An isoleucine in a loop near the C-terminus lay at the heart of this site on a VRR-NUC domain-containing protein, offering both a hydrophobic side chain and an accessible backbone. The binder was a 114-residue nanobody. All structures and outcomes here are computational predictions, and none comes from an assay.

Target sequence: MRESDIQKKAMVALTKAGCKVFRANAGKFLSLDGQHVIQGLPNGFFDLFGFRVSDHQMFFIEMKTKKGRPRESQKRFHEMLTSCGVIHGIARSPEDAVKIVREELIGYGF

Starting nanobody: QVQLVESGGGLVQVGGSLRLSCVVSGSIKDLAKIGWYRQAPGKRREMVADINGLGVTNYAGSVKGRFTISRDNAKKTSYLQMNNVKPEDTGVYYCRLRSYSNYWGQGTQVTVSS

This is the structural model for those sequences.
Amino acid sequence: MRESDIQKKAMVALTKAGCKVFRANAGKFLSLDGQHVIQGLPNGFFDLFGFRVSDHQMFFIEMKTKKGRPRESQKRFHEMLTSCGVIHGIARSPEDAVKIVREELIGYGF
Amino acid sequence: QVQLVESGGGLVQVGGSLRLSCVVSGSIKDLAKIGWYRQAPGKRREMVADINGLGVTNYAGSVKGRFTISRDNAKKTSYLQMNNVKPEDTGVYYCRLRSYSNYWGQGTQVTVSS
């Protein structure tokens, strides 16, 4: 299963679990008129982010295939989130994504 | 394996003070967020206070201004200073470590008497 397919299913599962969830776009982009380079979210930002509707707690989730490993920039992002006590982790399935949020895990899969 | 042990519970008079301790032992990568929860008879376990790795604290409204959470990372210990206690503070107090997994202590009983 491709990472993008797992990501779509994870977003659906998180929505059903009472979350608002968004896909993050990191890196540089070209404006529609081609005249400007637009800096998106910084390197290492996780694939998905959002919050639980019930209490507004934020979460950050990196989607990986079963063999995928975090990049160094993602490890640094994880370290920052850990120090701040923010829900986050690596999800390799939609069930992982829901587990991270429901159990309020910090650094799952790292 | 990671183990959390609470201590310092007991009997305290209304308006009195009590200090709870939670010692984390075992091999763990990080002490991301440490919290105190309590459960009164017939009630659900509720958050009382927590503290993150930067020392930022959060309190339940019912204990703001009366309780203070702190942590000593070198000792792998969290403290809950309970001042001006009320009968409603009676319950079992649990320490929780939120990391790549959740770890809970066995609990320590606090009983507020008049």

Numbering runs sequentially along each chain, not by an antibody scheme. That isoleucine, target I106, met the binder's CDR1 and CDR3, while CDR2 lay against a helix end at target S83 and C84. Every substitution was made in the binder, on the best design so far, called the parent.

## Trial 1: G53R+L54Y+R98V+S99L

In CDR2, G53 and L54 made backbone hydrogen bonds with target S83, and L54 leaned on S83 and C84. In CDR3, R98 bonded to the target E104 backbone and rested on I106, whose backbone paired with S99. The calculation strongly disfavored the set. No reliable pose emerged, perhaps because two contact patches were disturbed at once.

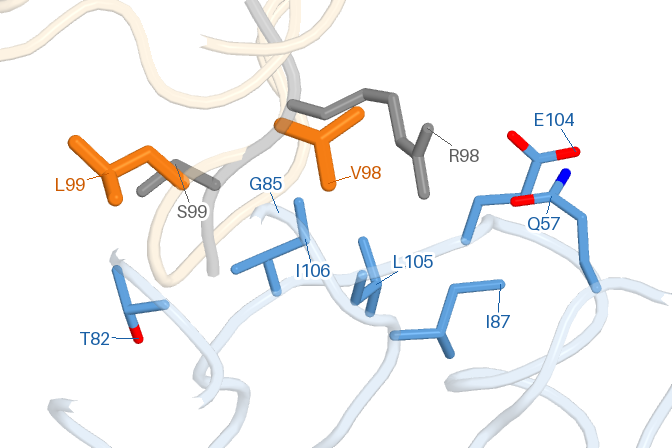
R98V and S99L near target E104 and I106, with old side chains gray, new ones orange and target residues blue. In every panel, a dashed line is a polar contact in that particular model; the discussion ignores those that don't recur across predictions.

## Trial 2: G53L+Y100E

G53 and Y100 both used their backbones, bonding to target S83 and I106 respectively. This pair was favored and became the parent. L53 lay against target T82 and S83, while E100 kept the bond to I106. The backbone bonds to S83 disappeared, as did binder D30's packing on T82. Leucine's added surface plausibly outweighed these losses, though Y100E may have contributed.

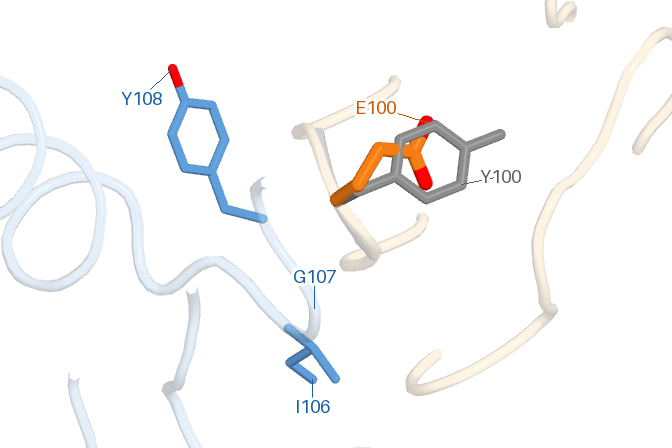
Y100E beside target I106, G107 and Y108.

## Trial 3: N52K+R98G

N52 touched target C84 and bonded to its backbone, while R98 lay over target E104 and I106, bonding to the E104 backbone. The variant was heavily disfavored. It could not be placed reliably, probably because two side chains that gripped the target backbone were gone.

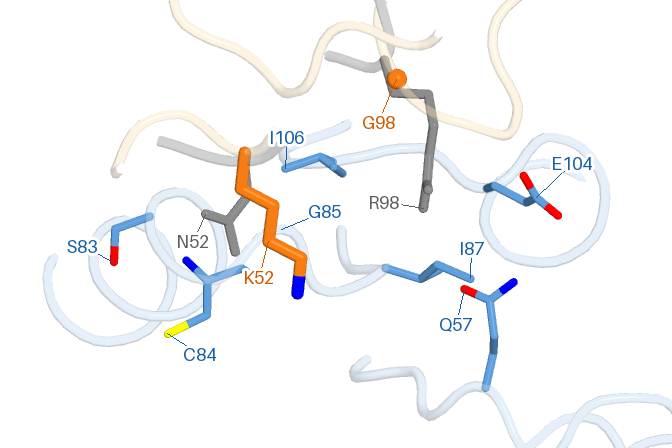
N52K and R98G laid onto the parent's pose, near target C84, E104 and I106.

## Trial 4: K29L+N102T

K29 in CDR1 bonded to the backbone of target F110, and N102 in CDR3 to that of target E103. The calculation disfavored the pair. T102 preserved its bond, but L29 made no lasting contact. Binder K33 gained packing on target G85, and L54 left C84. Leucine's side chain cannot donate a hydrogen bond, a likely part of the cost.

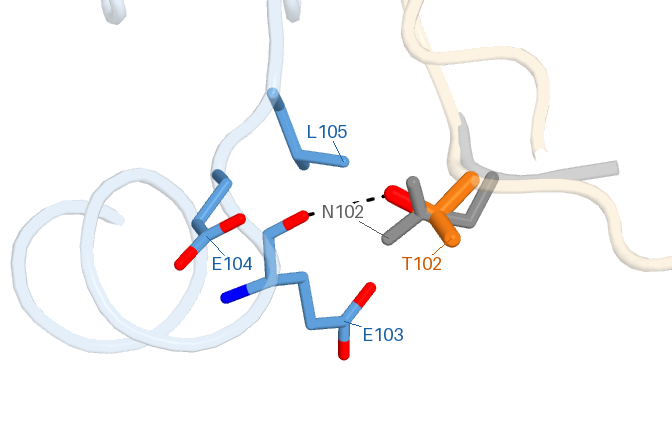
N102T beside target E103, E104 and L105.

## Trial 5: L53A+S99R+E100T+N102S

L53 covered target T82 and S83, S99 and E100 paired with the I106 backbone, and N102 bonded to E103. These substitutions were disfavored. R99 added a bond to target I106, and T100 and binder K33 reached Y108 and G85 respectively. However, A53 lost T82, S102 only grazed the target, and K29 released F110. The losses apparently outweighed the gains.

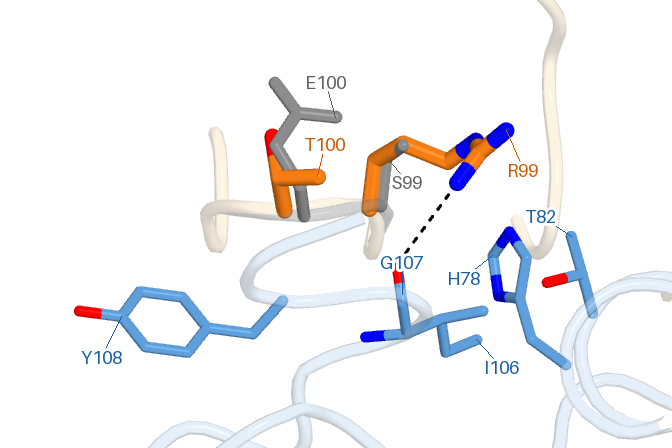
E100T and S99R near target I106, G107 and Y108.

## Trial 6: K29R+L53F+L54F+S101V

K29 held target F110, the two leucines spanned target T82 to C84, and S101 brushed target L105. The calculation disfavored this combination by a wide margin. Most contacts survived, but F53 merely skimmed S83. A rigid ring may suit the helix end less well than leucine, although the contacts hardly explain so large a drop.

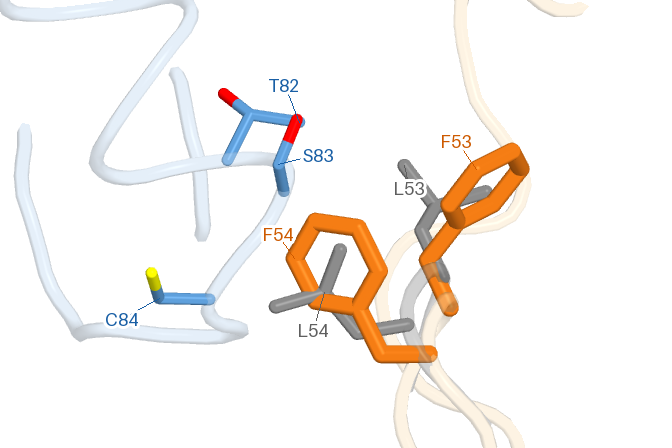
L54F and L53F beside target T82, S83 and C84.

## Trial 7: A32Y+K33R+S99L+N102S

A32 in CDR1 sat against target I106, K33 grazed G85 and I106, and S99 and N102 bonded to the backbones of I106 and E103. The result was strongly disfavored. No dependable pose was found. Three larger side chains around I106 may have crowded it.

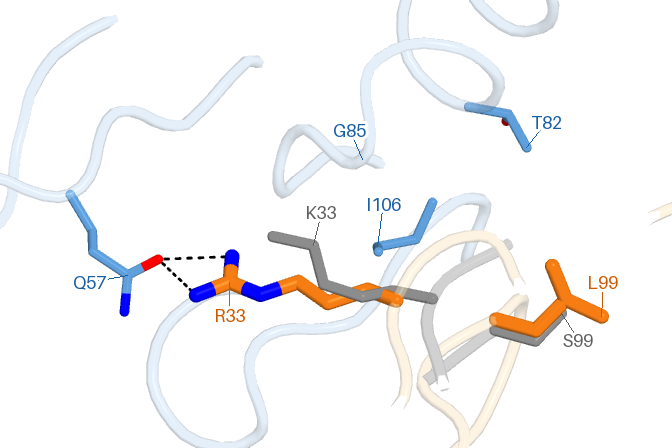
K33R and S99L near target G85 and I106.

## Trial 8: K33R+N52H+L53R+S101F

K33 and S101 had only glancing contacts, whereas N52 bonded to target C84 and L53 covered T82 and S83. The calculation sharply disfavored the variant. Yet R33 bonded to target G85, R53 formed a salt bridge with E79, and F101 reached Y108. H52 lost the C84 bond, and binder D30 regained T82 but came near the like-charged E79. These last changes may have mattered more than the added contacts.

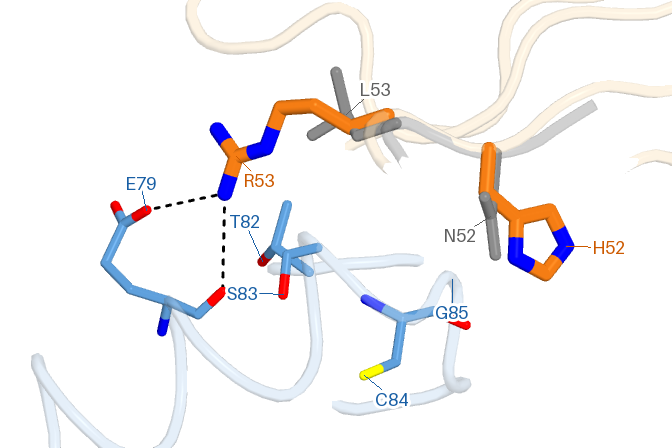
N52H and L53R near target E79, S83 and C84.

## Trial 9: R96G+R98M

In CDR3, R96 formed a salt bridge with target E104 and bonded to the E103 backbone, while R98 held E104 and I106. Replacing both was heavily disfavored. The pose became uncertain, presumably because this acidic loop had lost two positively charged hydrogen-bond donors.

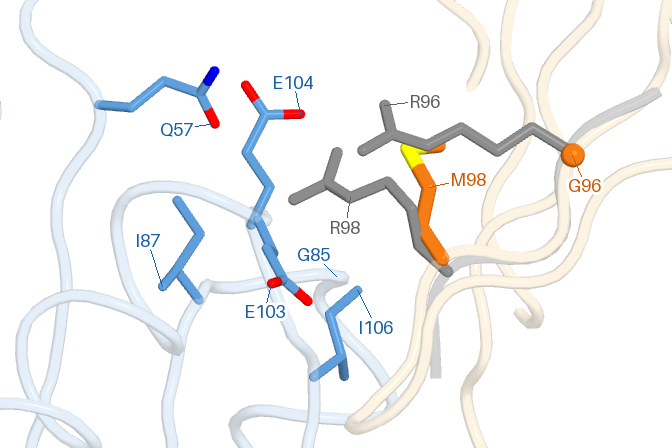
R98M and R96G laid onto the parent's pose, near target E103, E104 and I106.

## Trial 10: D30L+L53I+L54V+R98H

D30 brushed target T82, L53 and L54 lined the helix end, and R98 spanned target E104 and I106. The calculation strongly disfavored this set. It gave no trustworthy pose. Histidine, shorter than arginine and mostly neutral, was a plausible cause, but the other substitutions could share the blame.

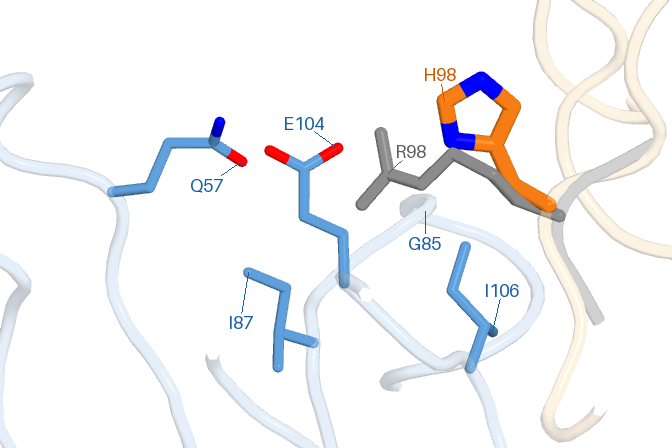
R98H laid onto the parent's pose, near target E104 and I106.

## Trial 11: K33L+I34L+S99T+N102S

K33 grazed target G85 and I106, I34 had no lasting target contact, S99 paired with the I106 backbone, and N102 bonded to E103. The calculation favored the set, and it became the parent. L33 settled on target I106, T99 kept the backbone pairing, and L34 still made no steady contact. S102 gave up the E103 bond, and binder L54 left C84. Extra hydrophobic cover for I106 was a plausible source of the gain, though no substitution was tested alone.

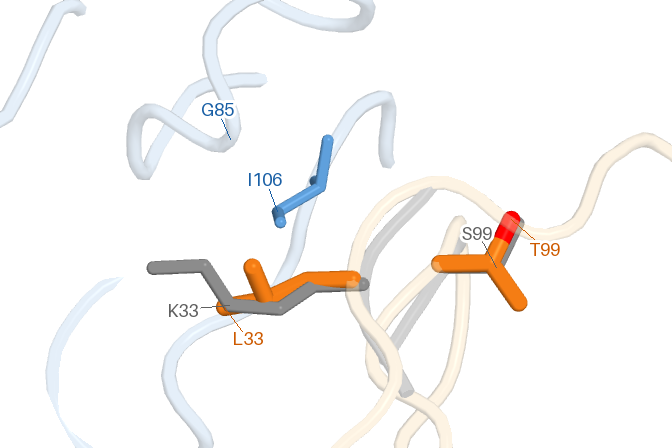
S99T and K33L beside target G85 and I106.

## Trial 12: L54Q+S101A

L54 rested on target S83, and S101 skimmed target L105. The calculation was essentially indifferent, so the parent stayed. Q54 added a hydrogen bond to S83, while A101 remained peripheral. An exposed hydrogen bond competes with water, which may explain the lack of gain.

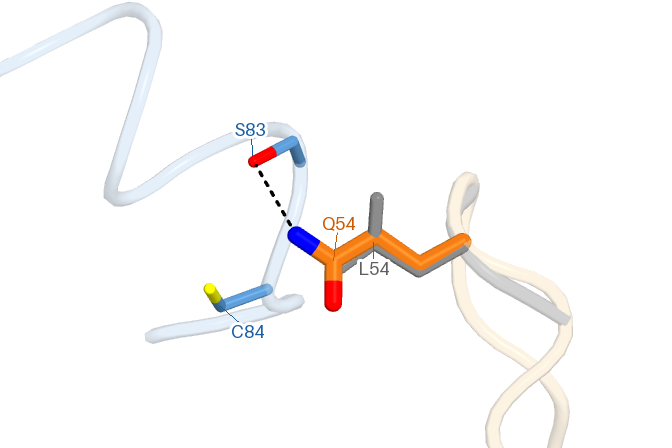
L54Q beside target S83 and C84.

## Trial 13: L53A+R98D

L53 lay on target T82 and S83, and R98 on E104 and I106. This pair was severely disfavored. No pose could be trusted. Aspartate would bring negative charge toward target E104, probably compounding the packing lost with alanine.

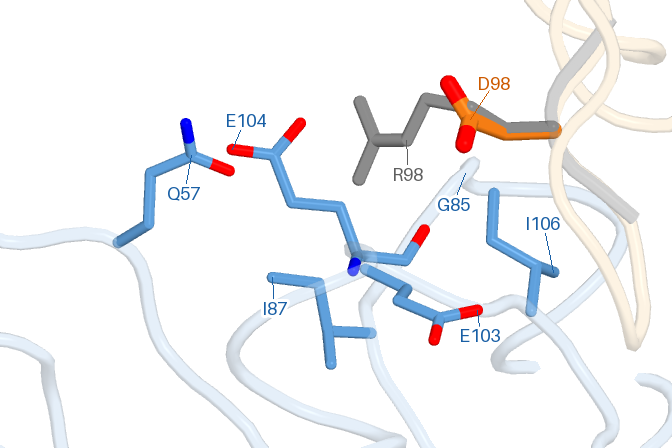
R98D laid onto the parent's pose, near target E103, E104 and I106.

## Trial 14: L33V+N52F+R96Y+S102V

L33 touched target I106, N52 bonded to C84, R96 held E103 and E104, and S102 grazed E103 and L105. The calculation strongly disfavored the change. V33 scarcely reached I106, F52 shifted to target G85, and Y96 had no steady partner. Binder L53 and R98 also lost T82 and I106 respectively, though D30 gained T82. Losing two polar anchors likely loosened the interface.

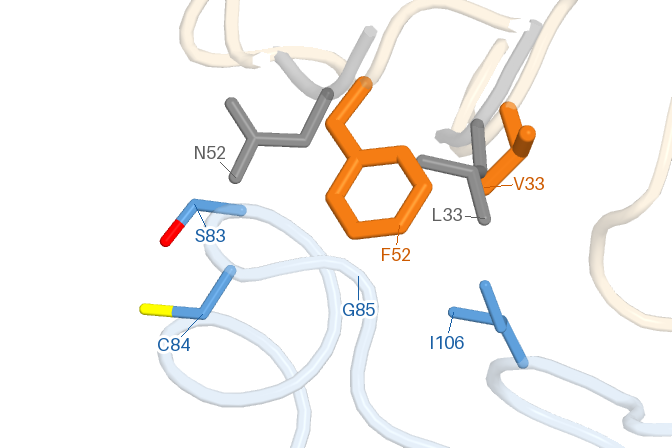
N52F and L33V near target C84, G85 and I106.

## Trial 15: D30L+N52Q+L53S+R96K

D30 and L53 met the target helix, D30 only faintly, while N52 bonded to target C84 and R96 to E103 and E104. The variant was disfavored by a large margin. Its pose was unresolved. Glutamine and lysine resemble the residues they replaced, so exact geometry may matter, although L53S also removed hydrophobic surface.

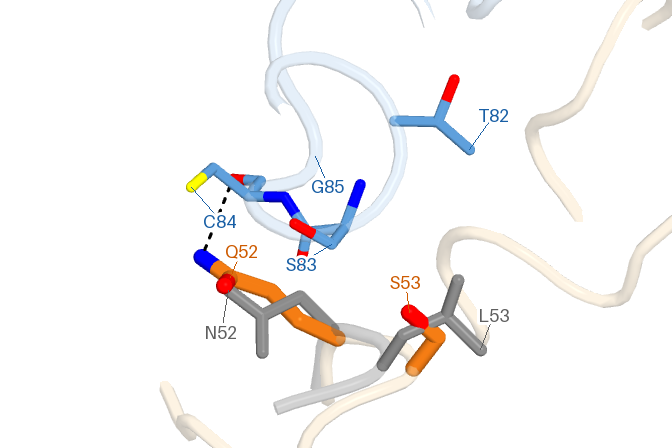
N52Q and L53S near target T82, S83 and C84.

## Trial 16: L33K+L53G+R98L+T99S

L33, R98 and T99 surrounded target I106, with R98 also bonded to E104, and L53 covered T82 and S83. The calculation heavily disfavored this set. K33 bonded to target G85, S99 kept its pairing, and binder L54 regained C84, but G53 hardly touched the helix. L98 still lay on E104 and I106 without the hydrogen bond, suggesting that packing alone could not replace arginine.

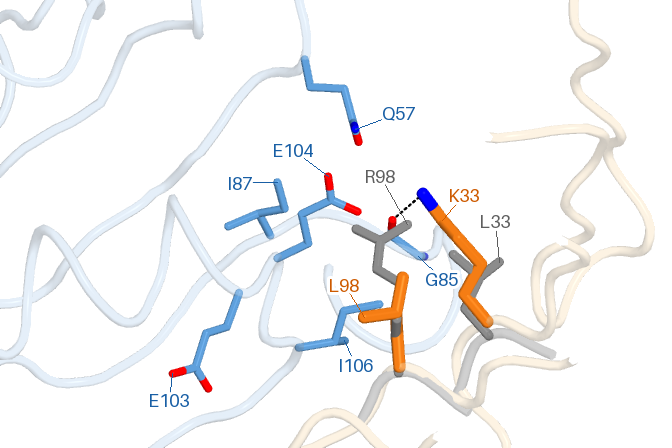
R98L and L33K near target G85, E104 and I106.

## The resulting design

The best design came from trial 11 and carried K33L+I34L+G53L+S99T+Y100E+N102S. It was strongly favored over the start, with a confidently predicted interface.

Final nanobody: QVQLVESGGGLVQVGGSLRLSCVVSGSIKDLALLGWYRQAPGKRREMVADINLLGVTNYAGSVKGRFTISRDNAKKTSYLQMNNVKPEDTGVYYCRLRTESSYWGQGTQVTVSS

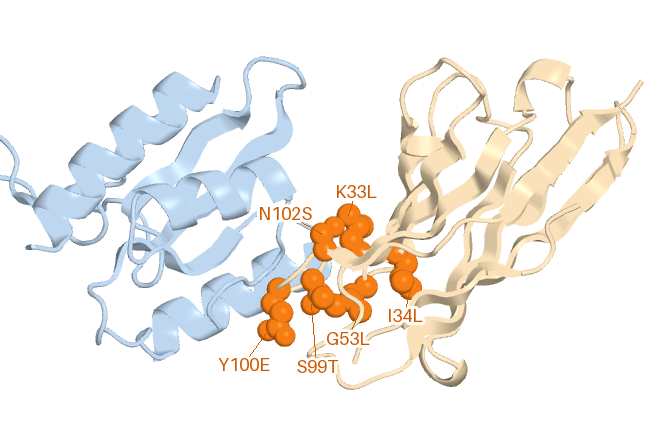
The final complex, with the target pale blue, the binder pale orange and side chains differing from the start as orange spheres.

## What this target wants

The predictions favored arginines at binder positions 96 and 98, facing target E103 and E104, and asparagine at 52, bonding to the C84 backbone. Every variant replacing one of these was strongly disfavored, though always alongside other substitutions. Around target I106, the favored arrangement was alanine at 32, leucine at 33, and backbone pairing from 99 and 100, with a small side chain at 99. Leucine at 53 suited the helix end, and a donor at 29 reached target F110.

Binder positions 54, 101 and 102 appeared more forgiving. The predictions argued against acidic or uncharged residues at 98, large ones at 32 and 99, and trading the polar anchors for extra contacts elsewhere.